# Residue replacements in a minibinder against a Microbacterium cupin domain protein

The target is an (S)-ureidoglycine aminohydrolase cupin domain-containing protein from Microbacterium, and the sequence used may represent one domain of it. The site spans β-strands and adjoining loops, where a cluster of glutamates lies near leucine, isoleucine and aromatic side chains.

Target sequence: MTAPVRPVHLPGPAALPLGPATVRADALTEGFREAEREDHLDLLNGLEVGVWEGTAGRFPARRDGYSEVCQILGGRATLHTDGGEPVELRAGDTIVMPTGWSGRWELHEPLRKLYVIVHDRRSPRGESSEVP

Starting binder sequence: GPLSPEEIEKQRKLAIVREMKEFLKERLRKAEEAAKEGMPGPSGIHIRRLKRAIKKAEEVLASN

In silico complex, binder last:
């Protein structure tokens, strides 16, 4: 006998309380603060779901070993891809940063997003080696 | 005796969790090494997220 698998419910993620805000050390804007809550972690499938919030400012970002889907719940930003064209984001938009993406976020105002992270499921051949 | 089908599936799932833990630990090591060298690195939230996931994996593995 096993308990039923239950859904994870984020009621009104735009207003859900987050954990403590902290200064982001790698931010390009002095005193940039961020906060999050972690709502789901599925280690078998490498899936994480939660909510993140940052103040206005700029910070570098990379998706090394994972992809991230972001649903913008509030705020406005420009997403700068290294070697690519910028994307303007606002509440209601969805953006996907595939594994290997590198760039910068530029938040024009406080921004809140629902995030879904999918970790790469198998070790890349380069767990410590570039060649077999 | 031989493992039941249920036990075989459990061991398969634990192997997946173990591999995920090692993957996350490697990412954490890289992040912490960058910080020790004074290099810009992943945010504190990212490091805390990695540590929470690793701890959860350890809990799953230790209960078996």

The binder has 64 residues and meets the target with two helices and the loop between them. All structures and binding outcomes described here are computational predictions, and none comes from an assay. Each mutant is made from and compared with the current lead, initially the starting design.

## K13D/R48N

With K13D/R48N, the predicted affinity of the binder for the target stays about where it was. Binder position 13, in helix 1, rests against target L44 as either lysine or aspartate, suggesting that this contact depends little on charge. In helix 2, binder R48 only grazes target T22, so little is given up when asparagine makes no persistent contact. Neither replacement is kept.

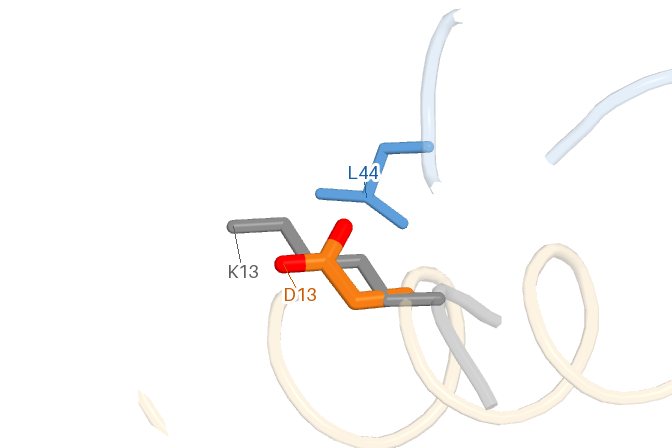
Binder replacement K13D beside target L44, with the old side chain in gray, the new one in orange and the target in blue. Here and below, any dashes link polar atoms that lie close in one sampled model; the text counts only contacts that most of the models share.

## R52Y

The R52Y replacement is predicted to be neutral with respect to affinity. Binder R52, in helix 2, forms salt bridges with target E36 and E38, whereas tyrosine lies against target L41. Binder R49 also gains contact with target E38, and binder K56 loses target L43. The new packing may offset the lost charge pairs. The current lead is unchanged.

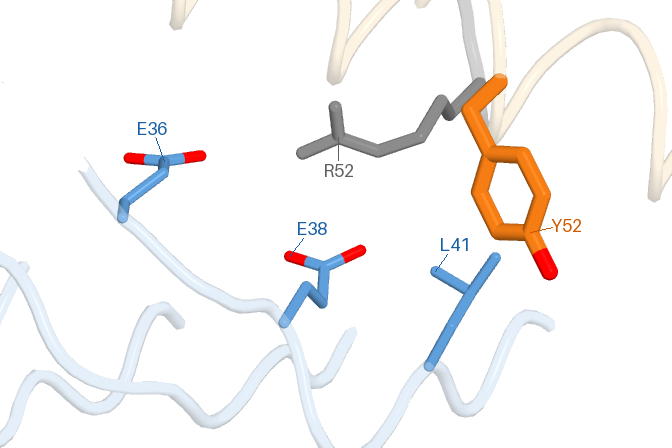
Binder replacement R52Y with target E36, E38 and L41.

## R27L/S43R

Mutant R27L/S43R is predicted to preserve affinity. Binder R27, in helix 1, hydrogen-bonds to target H119 and the backbone of target D64 and touches target Y66; leucine instead meets target G65. In the binder loop, S43 contacts target R24 and hydrogen-bonds to target E34, while arginine lies against target D26. Binder M20 additionally reaches target G46. The lost hydrogen bonds appear either modest in value or compensated, and the pair is not retained.

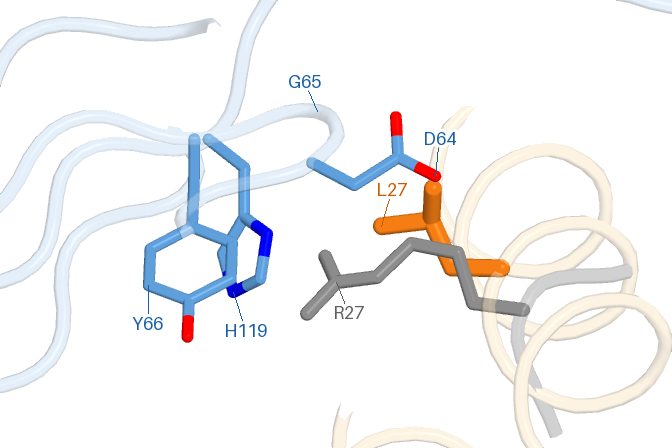
Binder replacement R27L with target D64, G65, Y66 and H119.

## E26D/R52H

With E26D/R52H, the computed affinity is essentially unchanged. Binder position 26, in helix 1, has no lasting target contact in either form. Histidine at binder position 52 trades the arginine salt bridges for a hydrogen bond to target E38, again suggesting that those charge pairs are replaceable. Binder M20 gains target G46, and binder K56 loses target L43. The current lead stands.

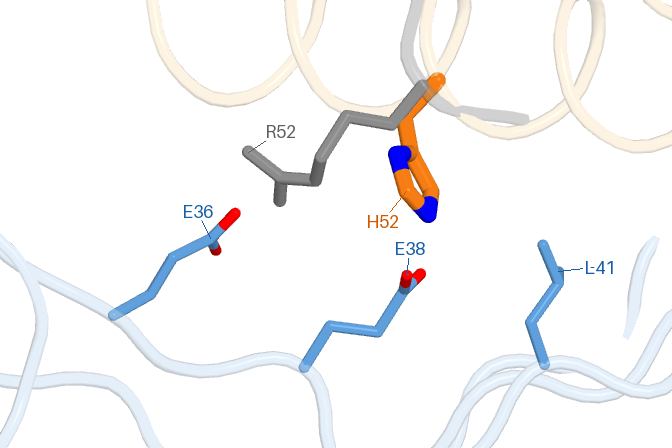
Binder replacement R52H with target E36, E38 and L41.

## S43Y

The S43Y replacement is neutral with respect to modelled affinity. The binder loop gives up the serine's contact with target R24 and its hydrogen bond to target E34, and the tyrosine only brushes target D26. Binder I45 also loses target A35. Since little replaces these interactions, the serine probably contributes little. The replacement is not carried forward.

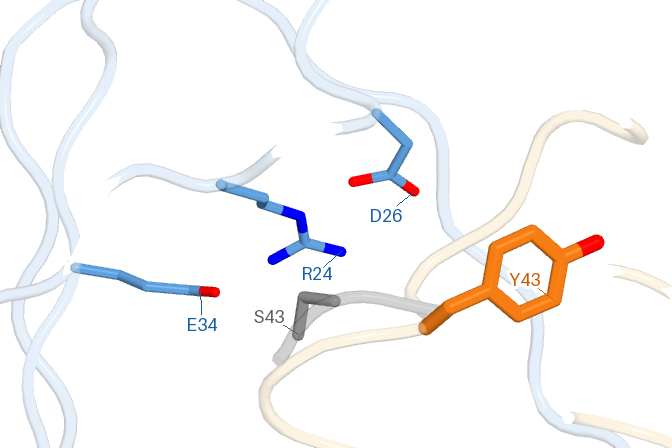
Binder replacement S43Y with target R24, D26 and E34.

## M20F

Mutant M20F is predicted to enhance affinity. Binder M20, in helix 1, contacts target H119, while phenylalanine keeps that contact and extends to target L43 and G46. Binder V60 also comes against target L43. A broad, rigid ring plausibly covers this patch better than a flexible methionine and buries more nonpolar surface. M20F becomes the current lead.

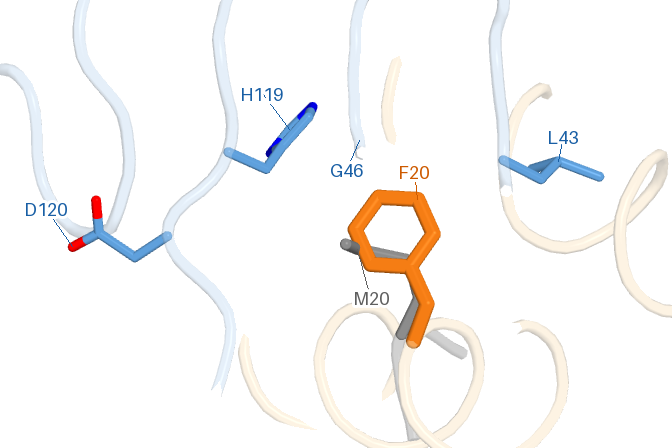
Binder replacement M20F with target L43, G46, H119 and D120.

## R49I

With R49I, the predicted affinity falls sharply. In the current lead, binder R49 extends from helix 2 to form a salt bridge with target E36 and lie against target Y115 and I117. Isoleucine makes only glancing contact with target E48 and Y115, and binder I45 loses target A35. The short, branched side chain appears to supply neither the reach nor the charge suited to these strands. It is discarded.

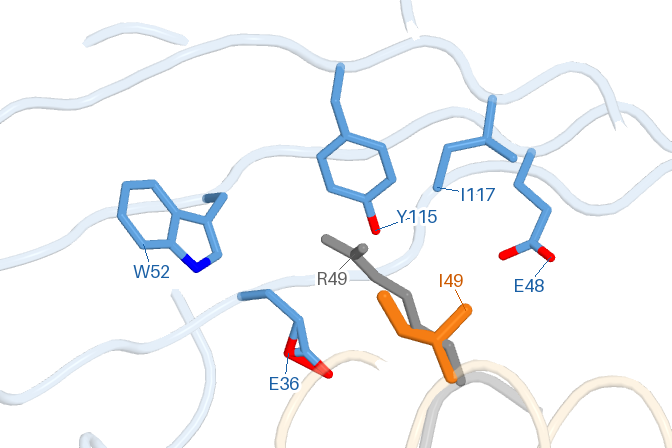
Binder replacement R49I with target E36, E48, W52, Y115 and I117.

## I16R/I45V

The I16R/I45V replacements reduce predicted affinity. Arginine at binder position 16, in helix 1, still touches target L44 and adds a hydrogen bond to its backbone, but places a positive charge near target R121. Valine at binder position 45, in helix 2, keeps target E34 and E36 while exchanging target A35 for W52. Charge repulsion, altered packing or both could account for the loss. The M20F design remains the current lead.

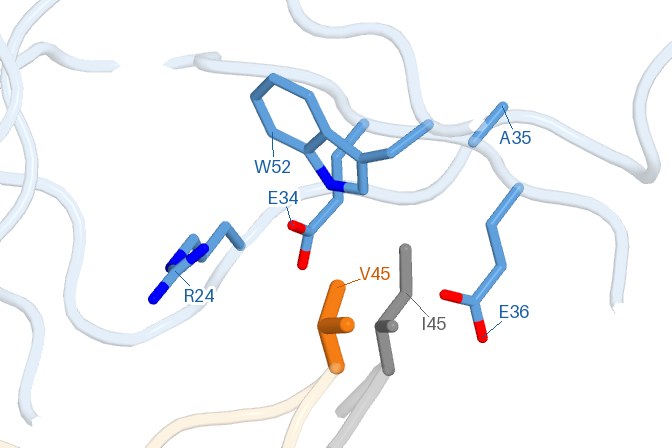
Binder replacement I45V with target R24, E34, A35, E36 and W52.

## R52P

Mutant R52P is predicted to lower affinity greatly. Proline abandons the salt bridges to target E36 and E38 and makes no stable target contact, although binder R49 now pairs with target E38. Tyrosine and histidine are tolerated here in the starting design, so charge loss alone is an unlikely explanation. Proline lacks a backbone amide hydrogen and probably disturbs helix 2. It is not kept.

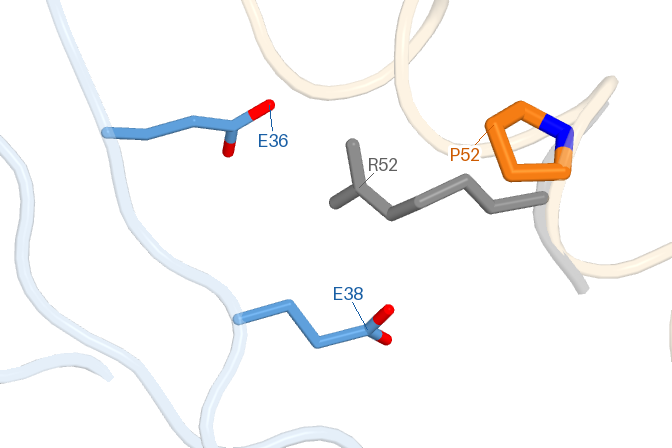
Binder replacement R52P with target E36 and E38.

## R49Y

With R49Y, the computed affinity falls. Tyrosine preserves packing against target Y115 and I117 and hydrogen-bonds to target E48, but loses the salt bridge to target E36. The penalty is smaller than with isoleucine, consistent with a large side chain recovering part of arginine's contribution without its charge. The binder keeps R49.

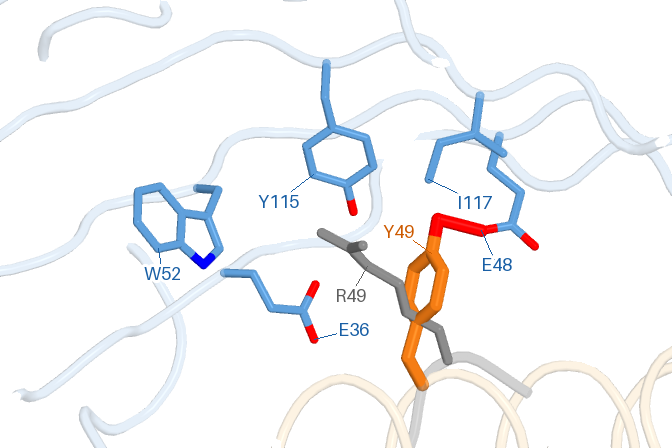
Binder replacement R49Y with target E36, E48, W52, Y115 and I117.

## K13M/A53L

The K13M/A53L replacements reduce modelled affinity. Methionine at binder position 13 maintains contact with target L44. In helix 2, binder A53 sits against target L41, and leucine reaches target E48 as well. Binder R49 then pairs with target E48 and loses its packing against target E36 and Y115, while binder V17 loses target L43. Crowding by leucine is a plausible cause, although it is not tested alone. Both replacements are dropped.

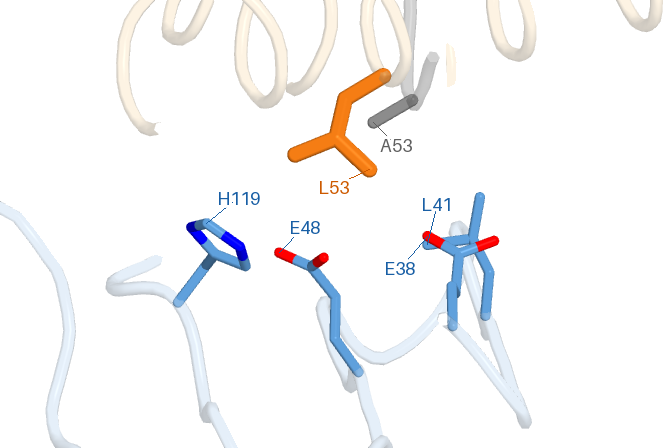
Binder replacement A53L with target E38, L41, E48 and H119.

## F23T

Mutant F23T is computed to be affinity-preserving. Binder F23, in helix 1, rests against target D120, whereas threonine has no sustained target contact. Binder R27 gains a hydrogen bond to the backbone of target G65, and binder V60 loses target L43. The ring appears dispensable in this background, but the current lead retains it.

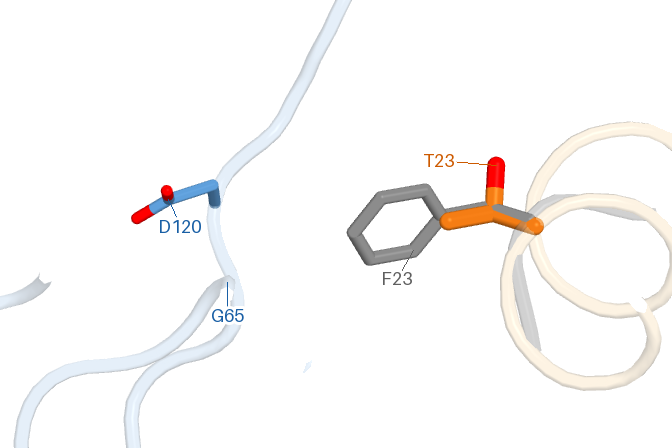
Binder replacement F23T with target G65 and D120.

## F20S

With F20S, the predicted affinity falls steeply. The ring's contacts with target L43, G46 and H119 shrink to a marginal contact with L43, which binder V60 no longer reaches. A small polar side chain probably leaves this patch uncovered. The predicted order of phenylalanine, then methionine, then serine follows the extent of packing, and the binder keeps F20.

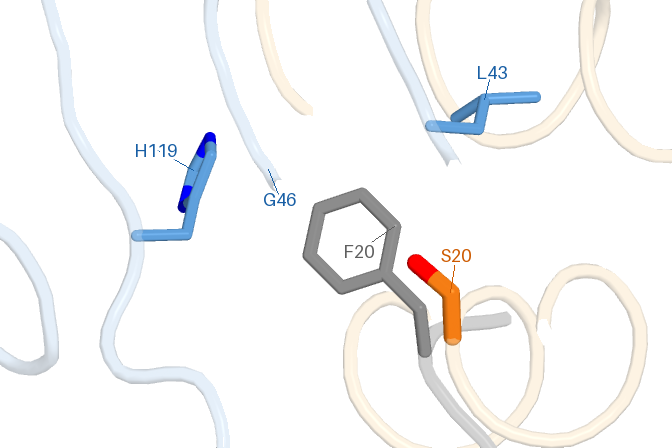
Binder replacement F20S with target L43, G46 and H119.

## I8Q/R27Q

The I8Q/R27Q replacements enhance predicted affinity. Binder position 8, in helix 1, has no persistent target contact before or after. Glutamine at binder position 27 keeps the hydrogen bond to the backbone of target D64 but releases target Y66 and H119. Binder F23 now meets target H119 and R121, and binder K30 forms a salt bridge with target D64. The shorter side chain at position 27 may let its neighbors settle against the target, though an indirect effect of I8Q cannot be excluded. Both replacements enter the current lead alongside M20F.

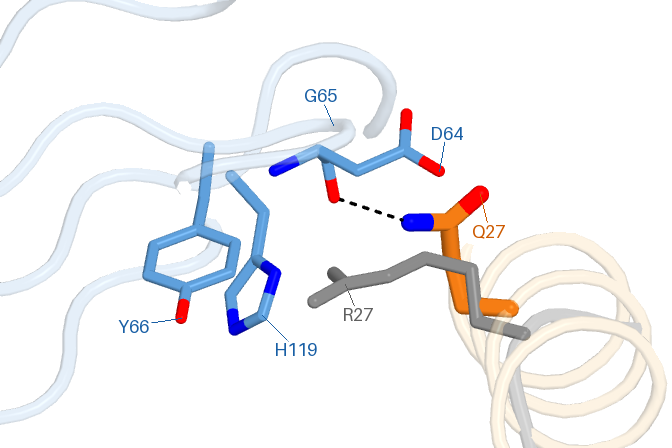
Binder replacement R27Q with target D64, G65, Y66 and H119.

## I45L/H46R

Mutant I45L/H46R is predicted to preserve affinity. In binder helix 2, leucine covers target E34, A35 and E36 as isoleucine does. Arginine keeps the histidine's contact with target Y66 and hydrogen-bonds to the backbone of target D64, while binder Q27 loses its bond there. The backbone of binder G41 gains a hydrogen bond to target R24, and binder R49 shifts from target Y115 and I117 toward target E38 and E48. Gains and losses appear to balance, and the pair is not adopted.

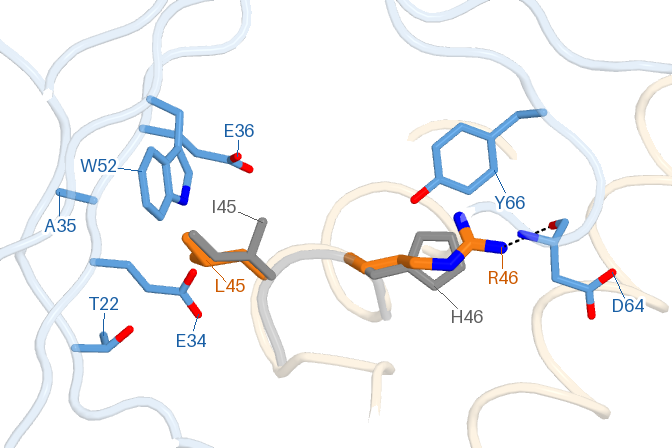
Binder replacements I45L/H46R with target T22, E34, A35, E36, W52, D64 and Y66.

## I45L

The I45L replacement alone is neutral with respect to predicted affinity. Contacts with target E34, A35 and E36 persist, and the backbone of binder G41 again hydrogen-bonds to target R24 without evident benefit. These equally sized aliphatic side chains seem interchangeable here. The current lead keeps I45.

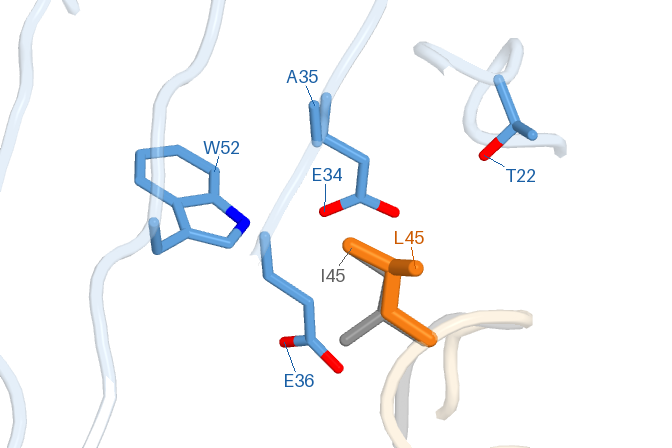
Binder replacement I45L with target T22, E34, A35, E36 and W52.

## K13D/K56A

With K13D/K56A, the expected affinity remains about the same. Aspartate at binder position 13 again maintains contact with target L44. In helix 2, binder K56 lies against target L41, whereas alanine touches target L43. Neither lysine forms a salt bridge with the target, which may explain the tolerance. Neither replacement is kept.

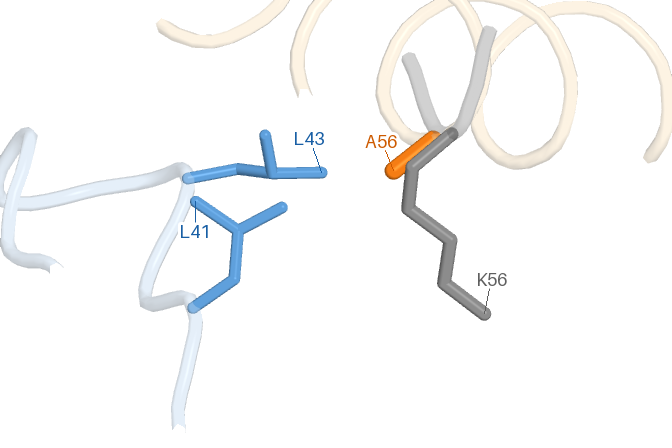
Binder replacement K56A with target L41 and L43.

## I8Q/M20F/R27Q and the preferences of the site

The best design overall carries I8Q/M20F/R27Q. It is predicted to bind far better than the starting design, and its interface is modelled with confidence.

Final binder sequence: GPLSPEEQEKQRKLAIVREFKEFLKEQLRKAEEAAKEGMPGPSGIHIRRLKRAIKKAEEVLASN

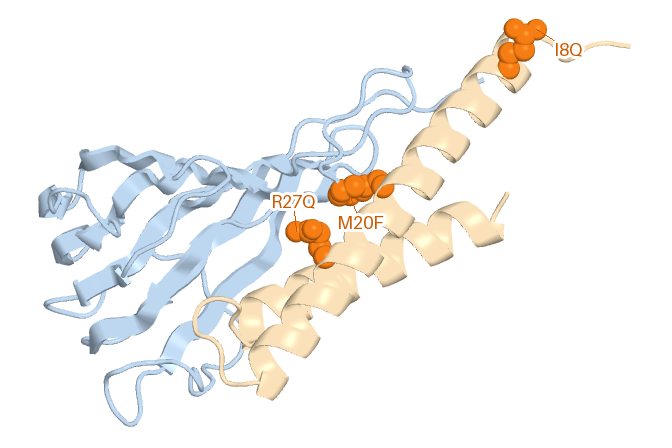
The final complex, with the target in pale blue, the binder in pale orange and the side chains of I8Q/M20F/R27Q as orange spheres.

The predictions favor two main anchors on the binder: a large aromatic side chain at position 20, covering target L43, G46 and H119, and arginine at position 49, pairing with target E36 while lying against target Y115 and I117. Around them, binder I16, V17, A53, A57 and V60 provide nonpolar contacts to target L41, L43 and L44, and isoleucine or leucine suits binder position 45. Glutamine at binder position 27 is favored together with glutamine at position 8, in an arrangement where binder Q27 and K30 both engage target D64.

Binder positions 13, 43, 52 and 56 tolerate some changes in size or charge, so a modelled salt bridge or hydrogen bond is not necessarily essential. The predictions disfavor a small polar residue at binder position 20, uncharged replacements at 49 and proline at 52. Less certainly, because the evidence comes from paired replacements, they also disfavor added bulk at binder position 53, a shorter side chain at 45, and a positive charge at 16 near target R121.